Side-chain recognition between a nanobody and a RovC-like domain

A helical surface that mixes exposed leucines with charged side chains poses a double problem: a partner must cover the hydrocarbon while leaving each polar group either water or another hydrogen-bonding partner. The target here, the T6SS transcription factor RovC-like DNA binding domain-containing protein from Alphaproteobacteria, presented such a surface.

Target sequence: MSKPELNPEIADDVPWSETITDYDERHLIVYLRLLDAVAAGASDEAMSRTVLGIDPTREAERARNALASHLRRARWMSEKGYRHLLNAGAH

Starting nanobody (VHH) sequence: QLQLVESGGGLVQAGGSMRLSCAASGSSDYYLTGWHRQAPGKQRELVAAIMSSFTNLDDSVKGRFTISRDNTKNTVYLQMNSLKVEDTAVYYCARLDLLNLLKLYWGQGTQVTVSS

Predicted structure:
Amino acid sequence: MSKPELNPEIADDVPWSETITDYDERHLIVYLRLLDAVAAGASDEAMSRTVLGIDPTREAERARNALASHLRRARWMSEKGYRHLLNAGAH
Amino acid sequence: QLQLVESGGGLVQAGGSMRLSCAASGSSDYYLTGWHRQAPGKQRELVAAIMSSFTNLDDSVKGRFTISRDNTKNTVYLQMNSLKVEDTAVYYCARLDLLNLLKLYWGQGTQVTVSS
């Protein structure tokens, strides 16, 4: 079983760390999809529905909170976390 | 079995330009690619990375280098402009496959030599 997952379960809040977490390793594809969606100008509602799988009309508070935490983590991944990933095998 | 092949290196005068290519022989829709370089007697350093539409450049090359990709050719490019003698190094691409296994794959490197 690989550690990255194509459709992982979505937590309400991403565990935060200055390093790559086990949650991150399972959710790298989610972060990538979020970064792509932001670059394409997707709405928060569209990202929640299509990337997180959370219906904002049925679970509005959960959708907002989960999206905010995952977007924050995806941005950290694009700005800092990527170095941890690319340098881990630079031996 | 993912294999990476760098190309495009060579000799160039300071102030010149050069484009490096990193072609992958396997496929994954989900990957992070980085360009590293290693000058003689120095540690290998990450100079550029691309993940989907997002790019990052090390401060030492910002404004001079750009990184891009062409998914139809499964290739990532490093465009190097305003080259300096200190850019002389072996340039390696590395790719992290984000699907299935977190395994980092390395190319064999391409030499870039910048002469004054």
């Amino acid at each position: 079983m690989s550690k990255p997952e194509l459709n992982p379960e979505i937590a309400d809040d991403v565990p935060w760390s200055e390093t790559i977490t086990d949650y991150d390793e399972r959710h790298l594809i989610v972060y990538l999809r979020l970064l792509d969606a932001v670059a394409a100008g997707a709405s928060d509602e569209a990202m929640s529905r299509t990337v997180l799988g959370i219906d904002p009309t049925r679970e509005a508070e959960r959708a907002r909170n989960a999206l905010a935490s995952h977007l924050r983590r995806a941005r950290w991944m694009s700005e800092k976390g990527y170095r941890h990933l690319l340098n881990a095998g630079a031996h | 079995q993912l294999q990476l092949v760098e190309s495009g290196g060579g000799l160039v005068q300071a102030g010149g330009s050069m484009r490096l290519s990193c072609a992958a022989s396997g496929s994954s829709d989900y990957y992070l690619t980085g360009w590293h370089r290693q000058a003689p007697g120095k540690q290998r350093e990450l100079v550029a990375a691309i993940m989907s539409s997002f790019t990052n450049l090390d401060d030492s090359v910002k404004g001079r280098f750009t990184i891009s990709r062409d998914n139809t050719k499964n290739t990532v490019y490093l465009q190097m402009n305003s080259l300096k003698v200190e850019d002389t190094a072996v340039y390696y691409c590395a790719r992290l496959d984000l699907l299935n296994l977190l395994k980092l794959y390395w190319g064999q490197g391409t030499q870039v030599t910048v002469s004054s």

All structures and binding outcomes described here were predicted by computation, and none was measured. Residues are numbered sequentially along each chain, without an antibody numbering scheme. Every substitution was made in the binder, and each variant was compared with the incumbent, the best design up to that point.

S52G/N56R altered CDR2, where Ser52 had touched target Leu32 and hydrogen-bonded to Asp36, while Asn56 had bonded to the target's Ser78 backbone and rested on Tyr82. The predicted interface was better, and this variant became the incumbent. Arg56 kept the asparagine's contacts and added a bond to the Ser78 side chain. Gly52 made little contact, but binder Ser53 now held target Asp36 through both backbone and side chain, perhaps because glycine let the loop settle closer.

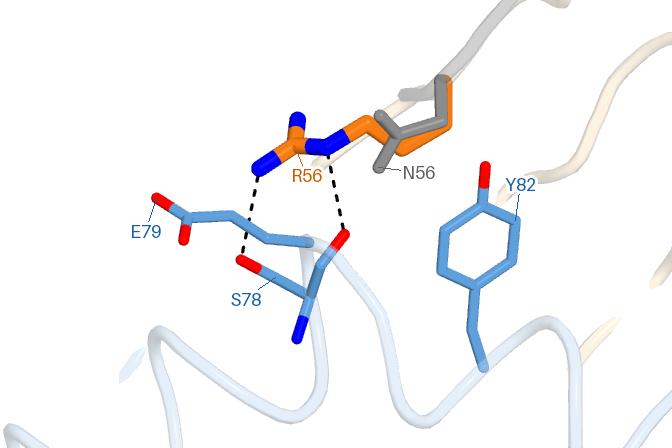
N56R beside target Ser78, Glu79 and Tyr82, with the old side chain gray, the new one orange and target residues blue. The close-ups each come from a single predicted structure, whose polar contacts are dashed; the text follows the consensus of the predictions, so the two can differ.

M51L/R56I replaced a methionine lying on target Leu32 and the arginine bonded to target Ser78. With these substitutions, binding was predicted to weaken. Leu51 reached target Leu32 and Tyr82, and Ile56 met Arg83, but the Ser78 bonds disappeared, plausibly a cost of removing the polar side chain.

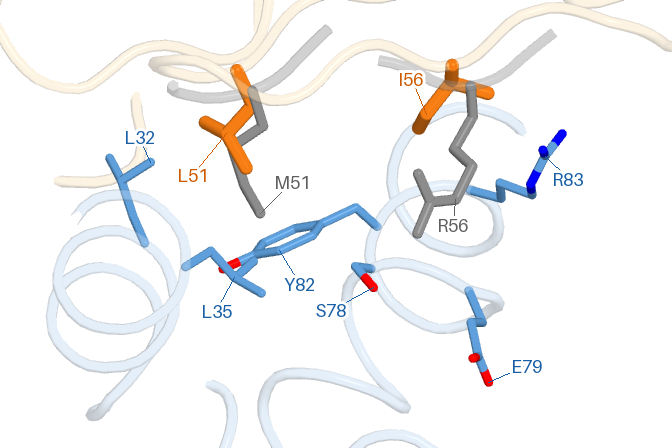
M51L/R56I among target Leu32, Ser78, Tyr82 and Arg83.

F54D/L99D put carboxylates where Phe54 had covered target Ser78 and Tyr82, and Leu99 target Leu6 and Ile29. Predicted binding was essentially unaffected, and the incumbent stayed. Asp54 hydrogen-bonded to target Ser78, while Asp99 made only glancing contact. Neither hydrophobic side chain appeared indispensable.

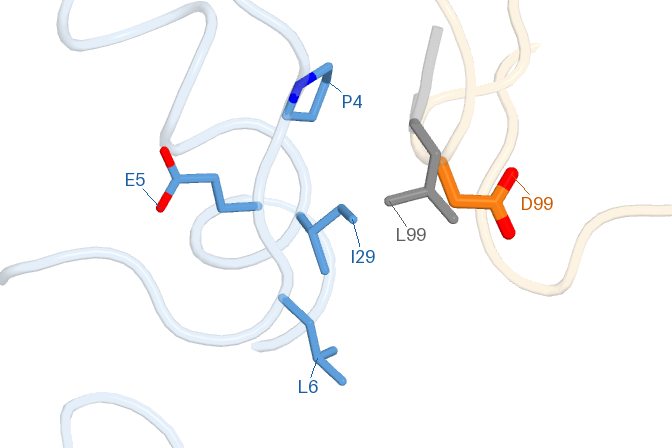
L99D near target Leu6 and Ile29.

L98Y/L104N changed two CDR3 leucines, the first against target Leu28 and Ile29, the second against Leu86 and Gly89. The variant was predicted to be a far weaker binder than the incumbent. Tyr98 kept the same partners, whereas Asn104 traded its packing for a bond to the target's Leu85 backbone. Crowding at 98 or lost nonpolar cover at 104 could have been responsible.

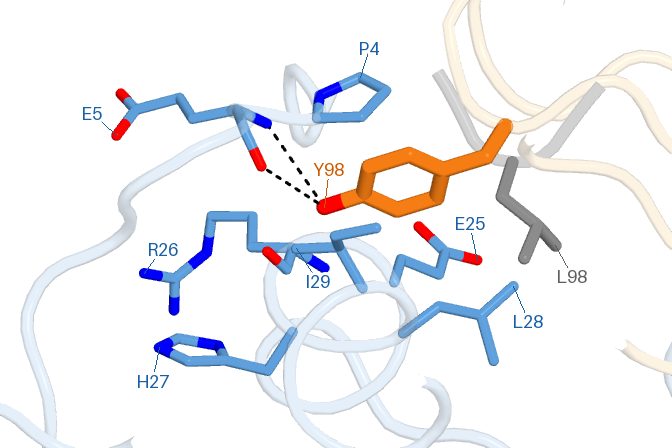
L98Y beside target Pro4, Leu28 and Ile29.

G34Y/S53H enlarged a CDR1 glycine that scarcely reached target Leu86 and the serine that held target Asp36. The modelled interface was worse. Tyr34 engaged target Tyr82 and Leu86, and His53 kept both Asp36 bonds while reaching Ala39. Binder Leu32, however, lost target Tyr82 and Leu85, suggesting that the added bulk displaced existing packing.

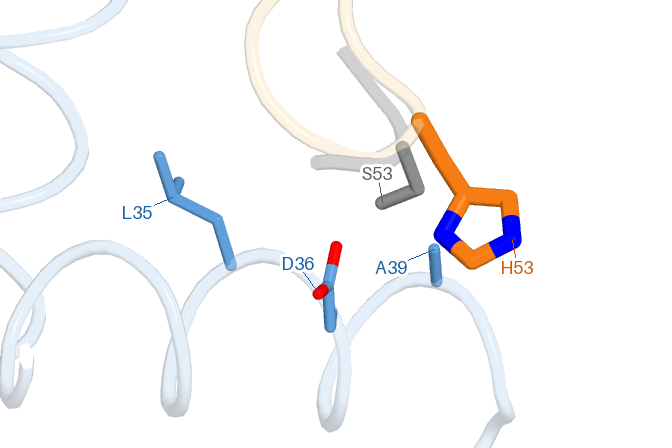
S53H beside target Leu35, Asp36 and Ala39.

R56I/L99W exchanged the arginine at target Ser78 and Tyr82 and the leucine at target Leu6 and Ile29. Once both were introduced, computed binding weakened greatly. Trp99 retained the leucine's partners and added target Glu5, but Ile56 made little contact, and binder Leu46 and Ala49 came away from target Tyr82. As in M51L/R56I, removing the arginine seemed to loosen its surroundings.

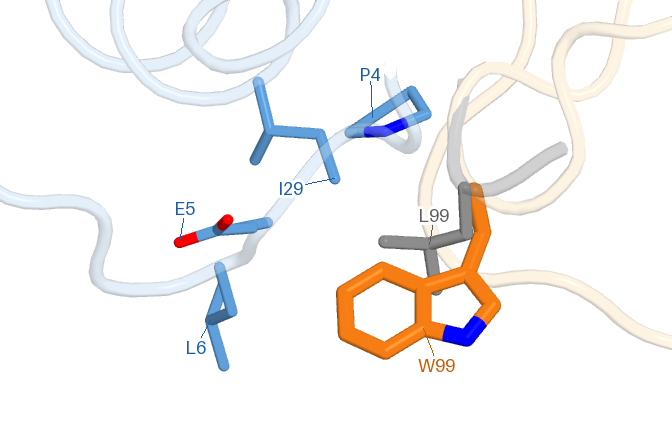
L99W near target Glu5, Leu6 and Ile29.

Y30S/L99Y involved two residues that shared target Leu6 and Ile29, with Tyr30 of CDR1 also covering target Leu32. Predicted binding suffered. Ser30 made no lasting contact, and Tyr99 touched only target Leu6. Serine was probably too short to cover this nonpolar patch, although the two effects were not separated.

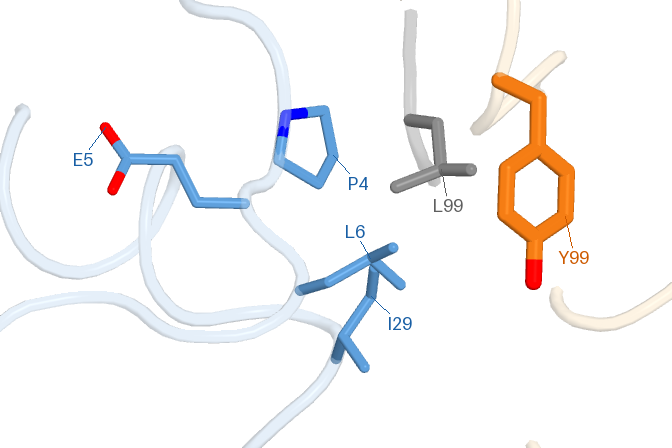
L99Y near target Leu6 and Ile29.

L32I/F54M changed binder Leu32, which lay against target Tyr82, Leu85 and Leu86, and Phe54, which lay on target Ser78 and Tyr82. The variant was a stronger predicted binder and became the incumbent. Ile32 retained only target Leu86, and Met54 merely grazed Leu35 and Ser78. These sparser contacts did not explain the gain, though binder Met51 now reached target Ser78 and Tyr82, and Tyr30 reached target Arg33.

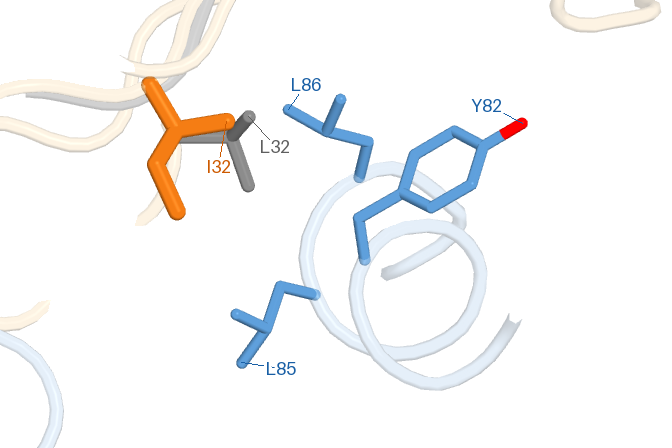
L32I beside target Tyr82, Leu85 and Leu86.

R56I/L98W replaced the arginine bonded to target Ser78 and a leucine now set among target Pro4, Leu28 and Ile29. The predicted interface was far worse. The complex could not be modelled reliably, so no new contacts could be assigned, but the result agreed with the earlier variants carrying Ile56.

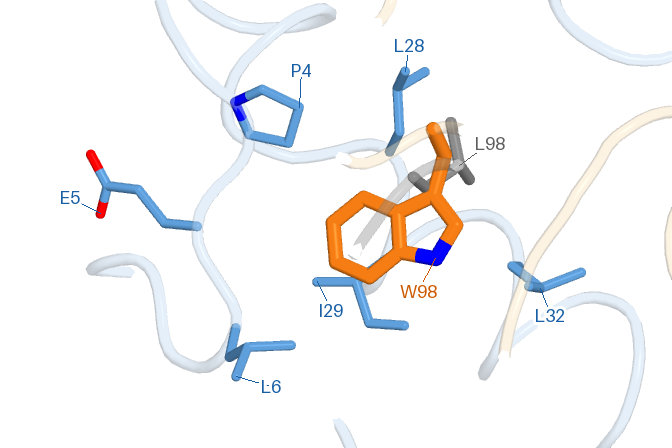
L98W with target Pro4, Leu28, Ile29 and Leu32.

M54A/L99R altered two loosely engaged residues, Met54 near target Leu35 and Ser78, and Leu99 now only brushing target Lys3 and Ile29. With this pair, binding was predicted to improve, and both were carried forward. Ala54 settled on target Leu35, binder Met51 shifted to target Leu35 and Met77, and Arg56 gained target Glu79. The small alanine may have allowed CDR2 to fit more closely. Arg99 remained peripheral, where a charge could presumably stay hydrated.

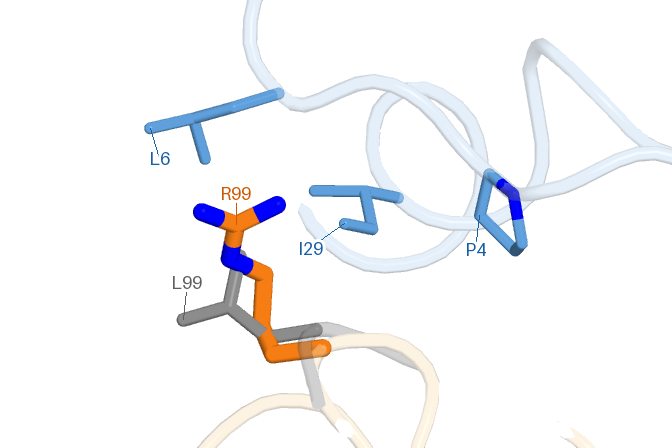
L99R near target Pro4, Leu6 and Ile29.

Y30L/I32L placed leucines where Tyr30 had spanned target Leu6, Ile29 and Arg33, and Ile32 had met target Leu86. Modelled binding suffered severely. Leu30 kept only target Ile29, while binder Leu32 regained target Tyr82 and Leu85. Loss of the broad aromatic face was one plausible cause, and the altered branching at 32 another.

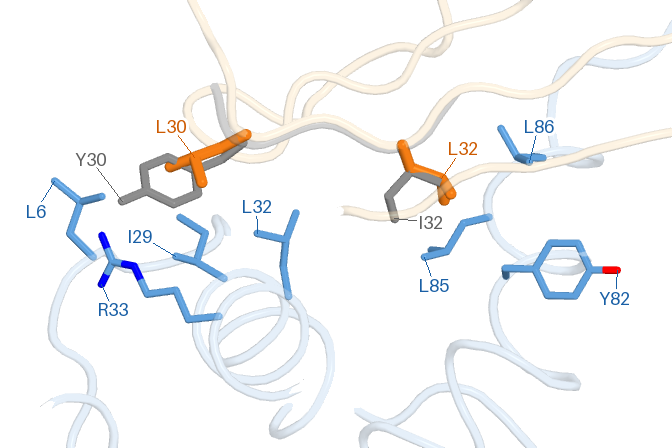
Y30L/I32L with target Leu6, Ile29, Arg33, Tyr82 and Leu86.

Y30W/A49W enlarged that same tyrosine and an alanine resting on target Tyr82. The variant was about equal to the incumbent in predicted binding and was not retained. Trp30 preserved the tyrosine's partners, suggesting that another aromatic ring could serve. Trp49 bonded to the target's Ser78 backbone and reached Arg83 and Leu86, but binder Leu46 and Arg56 lost target Tyr82, possibly an even trade.

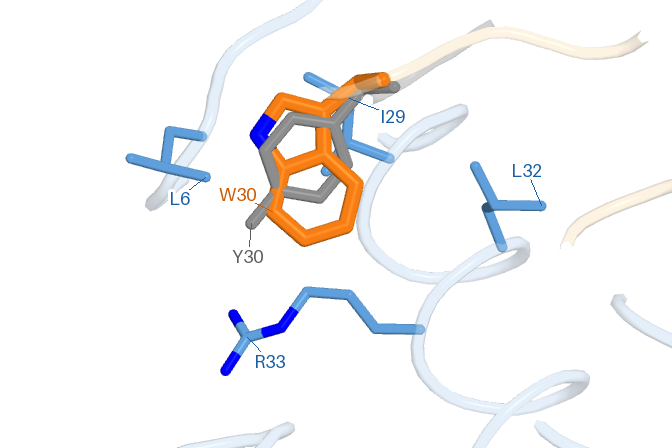
Y30W beside target Leu6, Ile29 and Arg33.

Y31W/L98V changed a tyrosine that only skimmed target Leu32 and the leucine contacting target Pro4, Leu28, Ile29 and Leu32. The computed interface was much worse. Trp31 found no stable partner, and Val98 reached only target Pro4 and Leu28. Valine probably lacked the length to fill this patch, though an indirect effect of Trp31 remained possible.

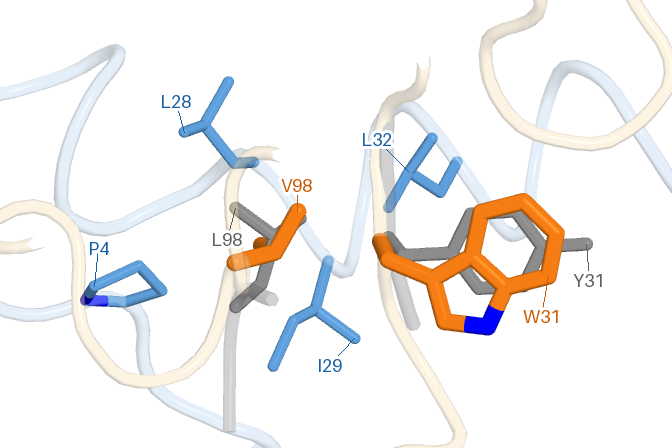
Y31W/L98V with target Pro4, Leu28, Ile29 and Leu32.

I32L/L104V altered two residues that both lay against target Leu86. When they were substituted, predicted binding weakened sharply. Binder Leu32 again spread over target Tyr82, Leu85 and Leu86, while Val104 left Leu86 for Gly89. Binder His36 also lost its bond to the target's Leu86 backbone, so a disturbed fit around that residue was a likely cause.

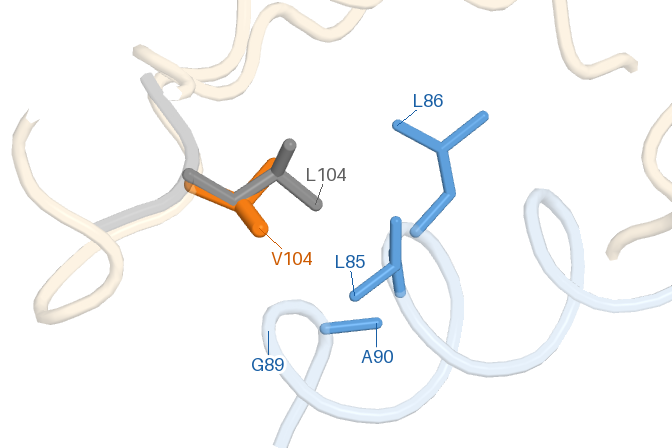
L104V near target Leu86, Gly89 and Ala90.

S53G/L102I removed the hydroxyl bonded to target Asp36 and reshaped a leucine on target Lys3 and Pro4. Expected binding was little changed, and the incumbent stood. Gly53 kept the backbone bond to target Asp36, while Ile102 had no persistent contact. The serine hydroxyl and this contact with the target's N-terminal loop both seemed dispensable.

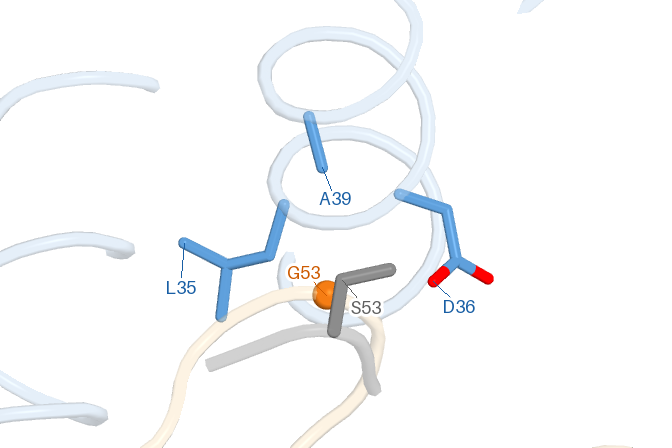
S53G beside target Leu35, Asp36 and Ala39.

I32L/A54F restored two starting residues in place of the isoleucine on target Leu86 and the alanine on target Leu35. The variant was a far weaker predicted binder. Phe54 lay on target Ser78, and binder Met51 lost target Leu35 and Met77, which suggested a disrupted CDR2 fit. Binder Leu32 once more made broader contact in a poorer design, although I32L was never tested alone.

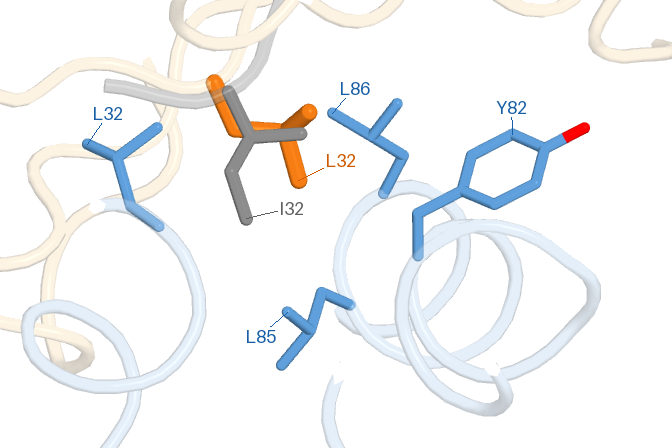
I32L among target Leu32, Tyr82, Leu85 and Leu86.

G34Y/S53Y introduced tyrosines at the glycine near target Leu86 and the serine on target Asp36. The predicted interface was far worse. Tyr53 lay against target Asp36 and kept only the backbone bond. Tyr34 again occupied target Tyr82 and Leu86, while binder Ile32 lost its Leu86 contact and His36 its hydrogen bond. In both variants containing it, Tyr34 appeared to compete with its neighbors.

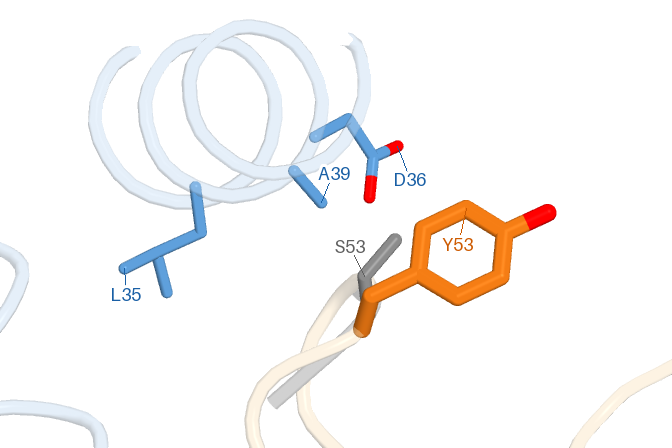
S53Y beside target Leu35, Asp36 and Ala39.

Y30R/R99D replaced the ring over target Leu6, Ile29 and Arg33 and reversed a charge at the fringe of Leu6 and Ile29. With these substitutions, binding was expected to weaken greatly. Arg30 retained only target Ile29, and Asp99 hardly engaged. Because Asp99 had been tolerated in an earlier background, the likelier cause was trading the aromatic ring for a positive charge near target Arg33.

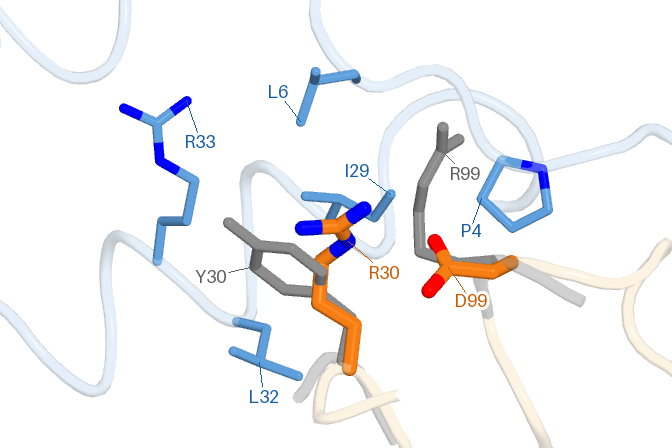
Y30R/R99D with target Leu6, Ile29 and Arg33.

G52I/D58R changed the glycine lying close to target Leu32 and Asp36, and the aspartate forming a salt bridge with target Arg83. Predicted binding suffered heavily. Ile52 pressed on both nearby target residues, but binder Ser53 lost its backbone bond to Asp36. Arg58 found no steady partner and may have been repelled by target Arg83. Either loss could have contributed.

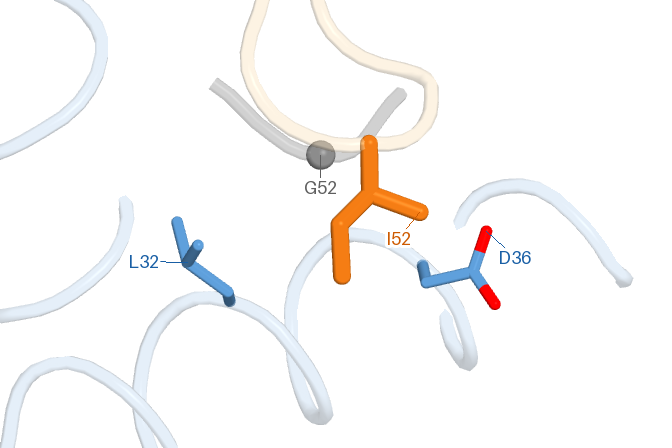
G52I beside target Leu32 and Asp36.

The best design overall was the incumbent established by M54A/L99R. It carried L32I/S52G/F54A/N56R/L99R relative to the start, was predicted to bind far better, and had a confidently modelled interface.

Final sequence: QLQLVESGGGLVQAGGSMRLSCAASGSSDYYITGWHRQAPGKQRELVAAIMGSATRLDDSVKGRFTISRDNTKNTVYLQMNSLKVEDTAVYYCARLDLRNLLKLYWGQGTQVTVSS

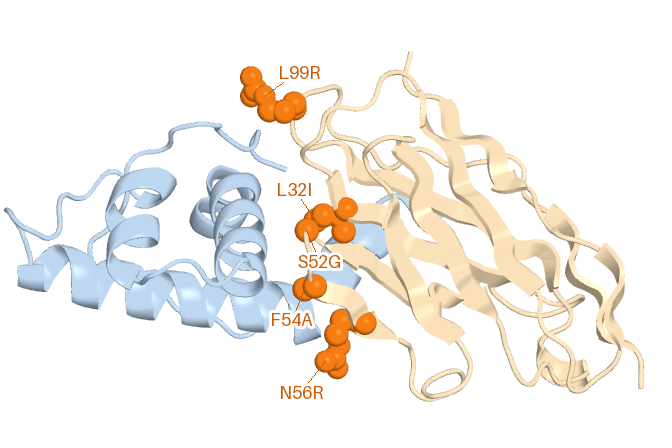
The final complex, with the target pale blue, the binder pale orange and side chains that differ from the start as orange spheres.

Taken together, the predictions favored closely fitted nonpolar cover on two parts of the target. Around target Leu6, Leu28 and Ile29, they favored an aromatic ring at binder position 30 and leucine at 98. Around target Leu86, they favored isoleucine at binder position 32, leucine at 104 and glycine at 34. In CDR2, the preferred arrangement had Gly52 beside a backbone bond from position 53 to target Asp36, a small Ala54 with Met51 on target Leu35, Arg56 across target Ser78, Glu79 and Tyr82, and Asp58 paired with target Arg83. Binder positions 99 and 102 appeared more permissive.

The predictions disfavored variants with a nonaromatic residue at 30, isoleucine at 56, replacements for Leu98 or Leu104, added bulk at 34, 52 or 53, or a reversed charge at 58. Since substitutions came in pairs, each of these assignments remained an inference. Extra contacts made by one side chain often accompanied weaker predicted binding when its neighbors lost theirs.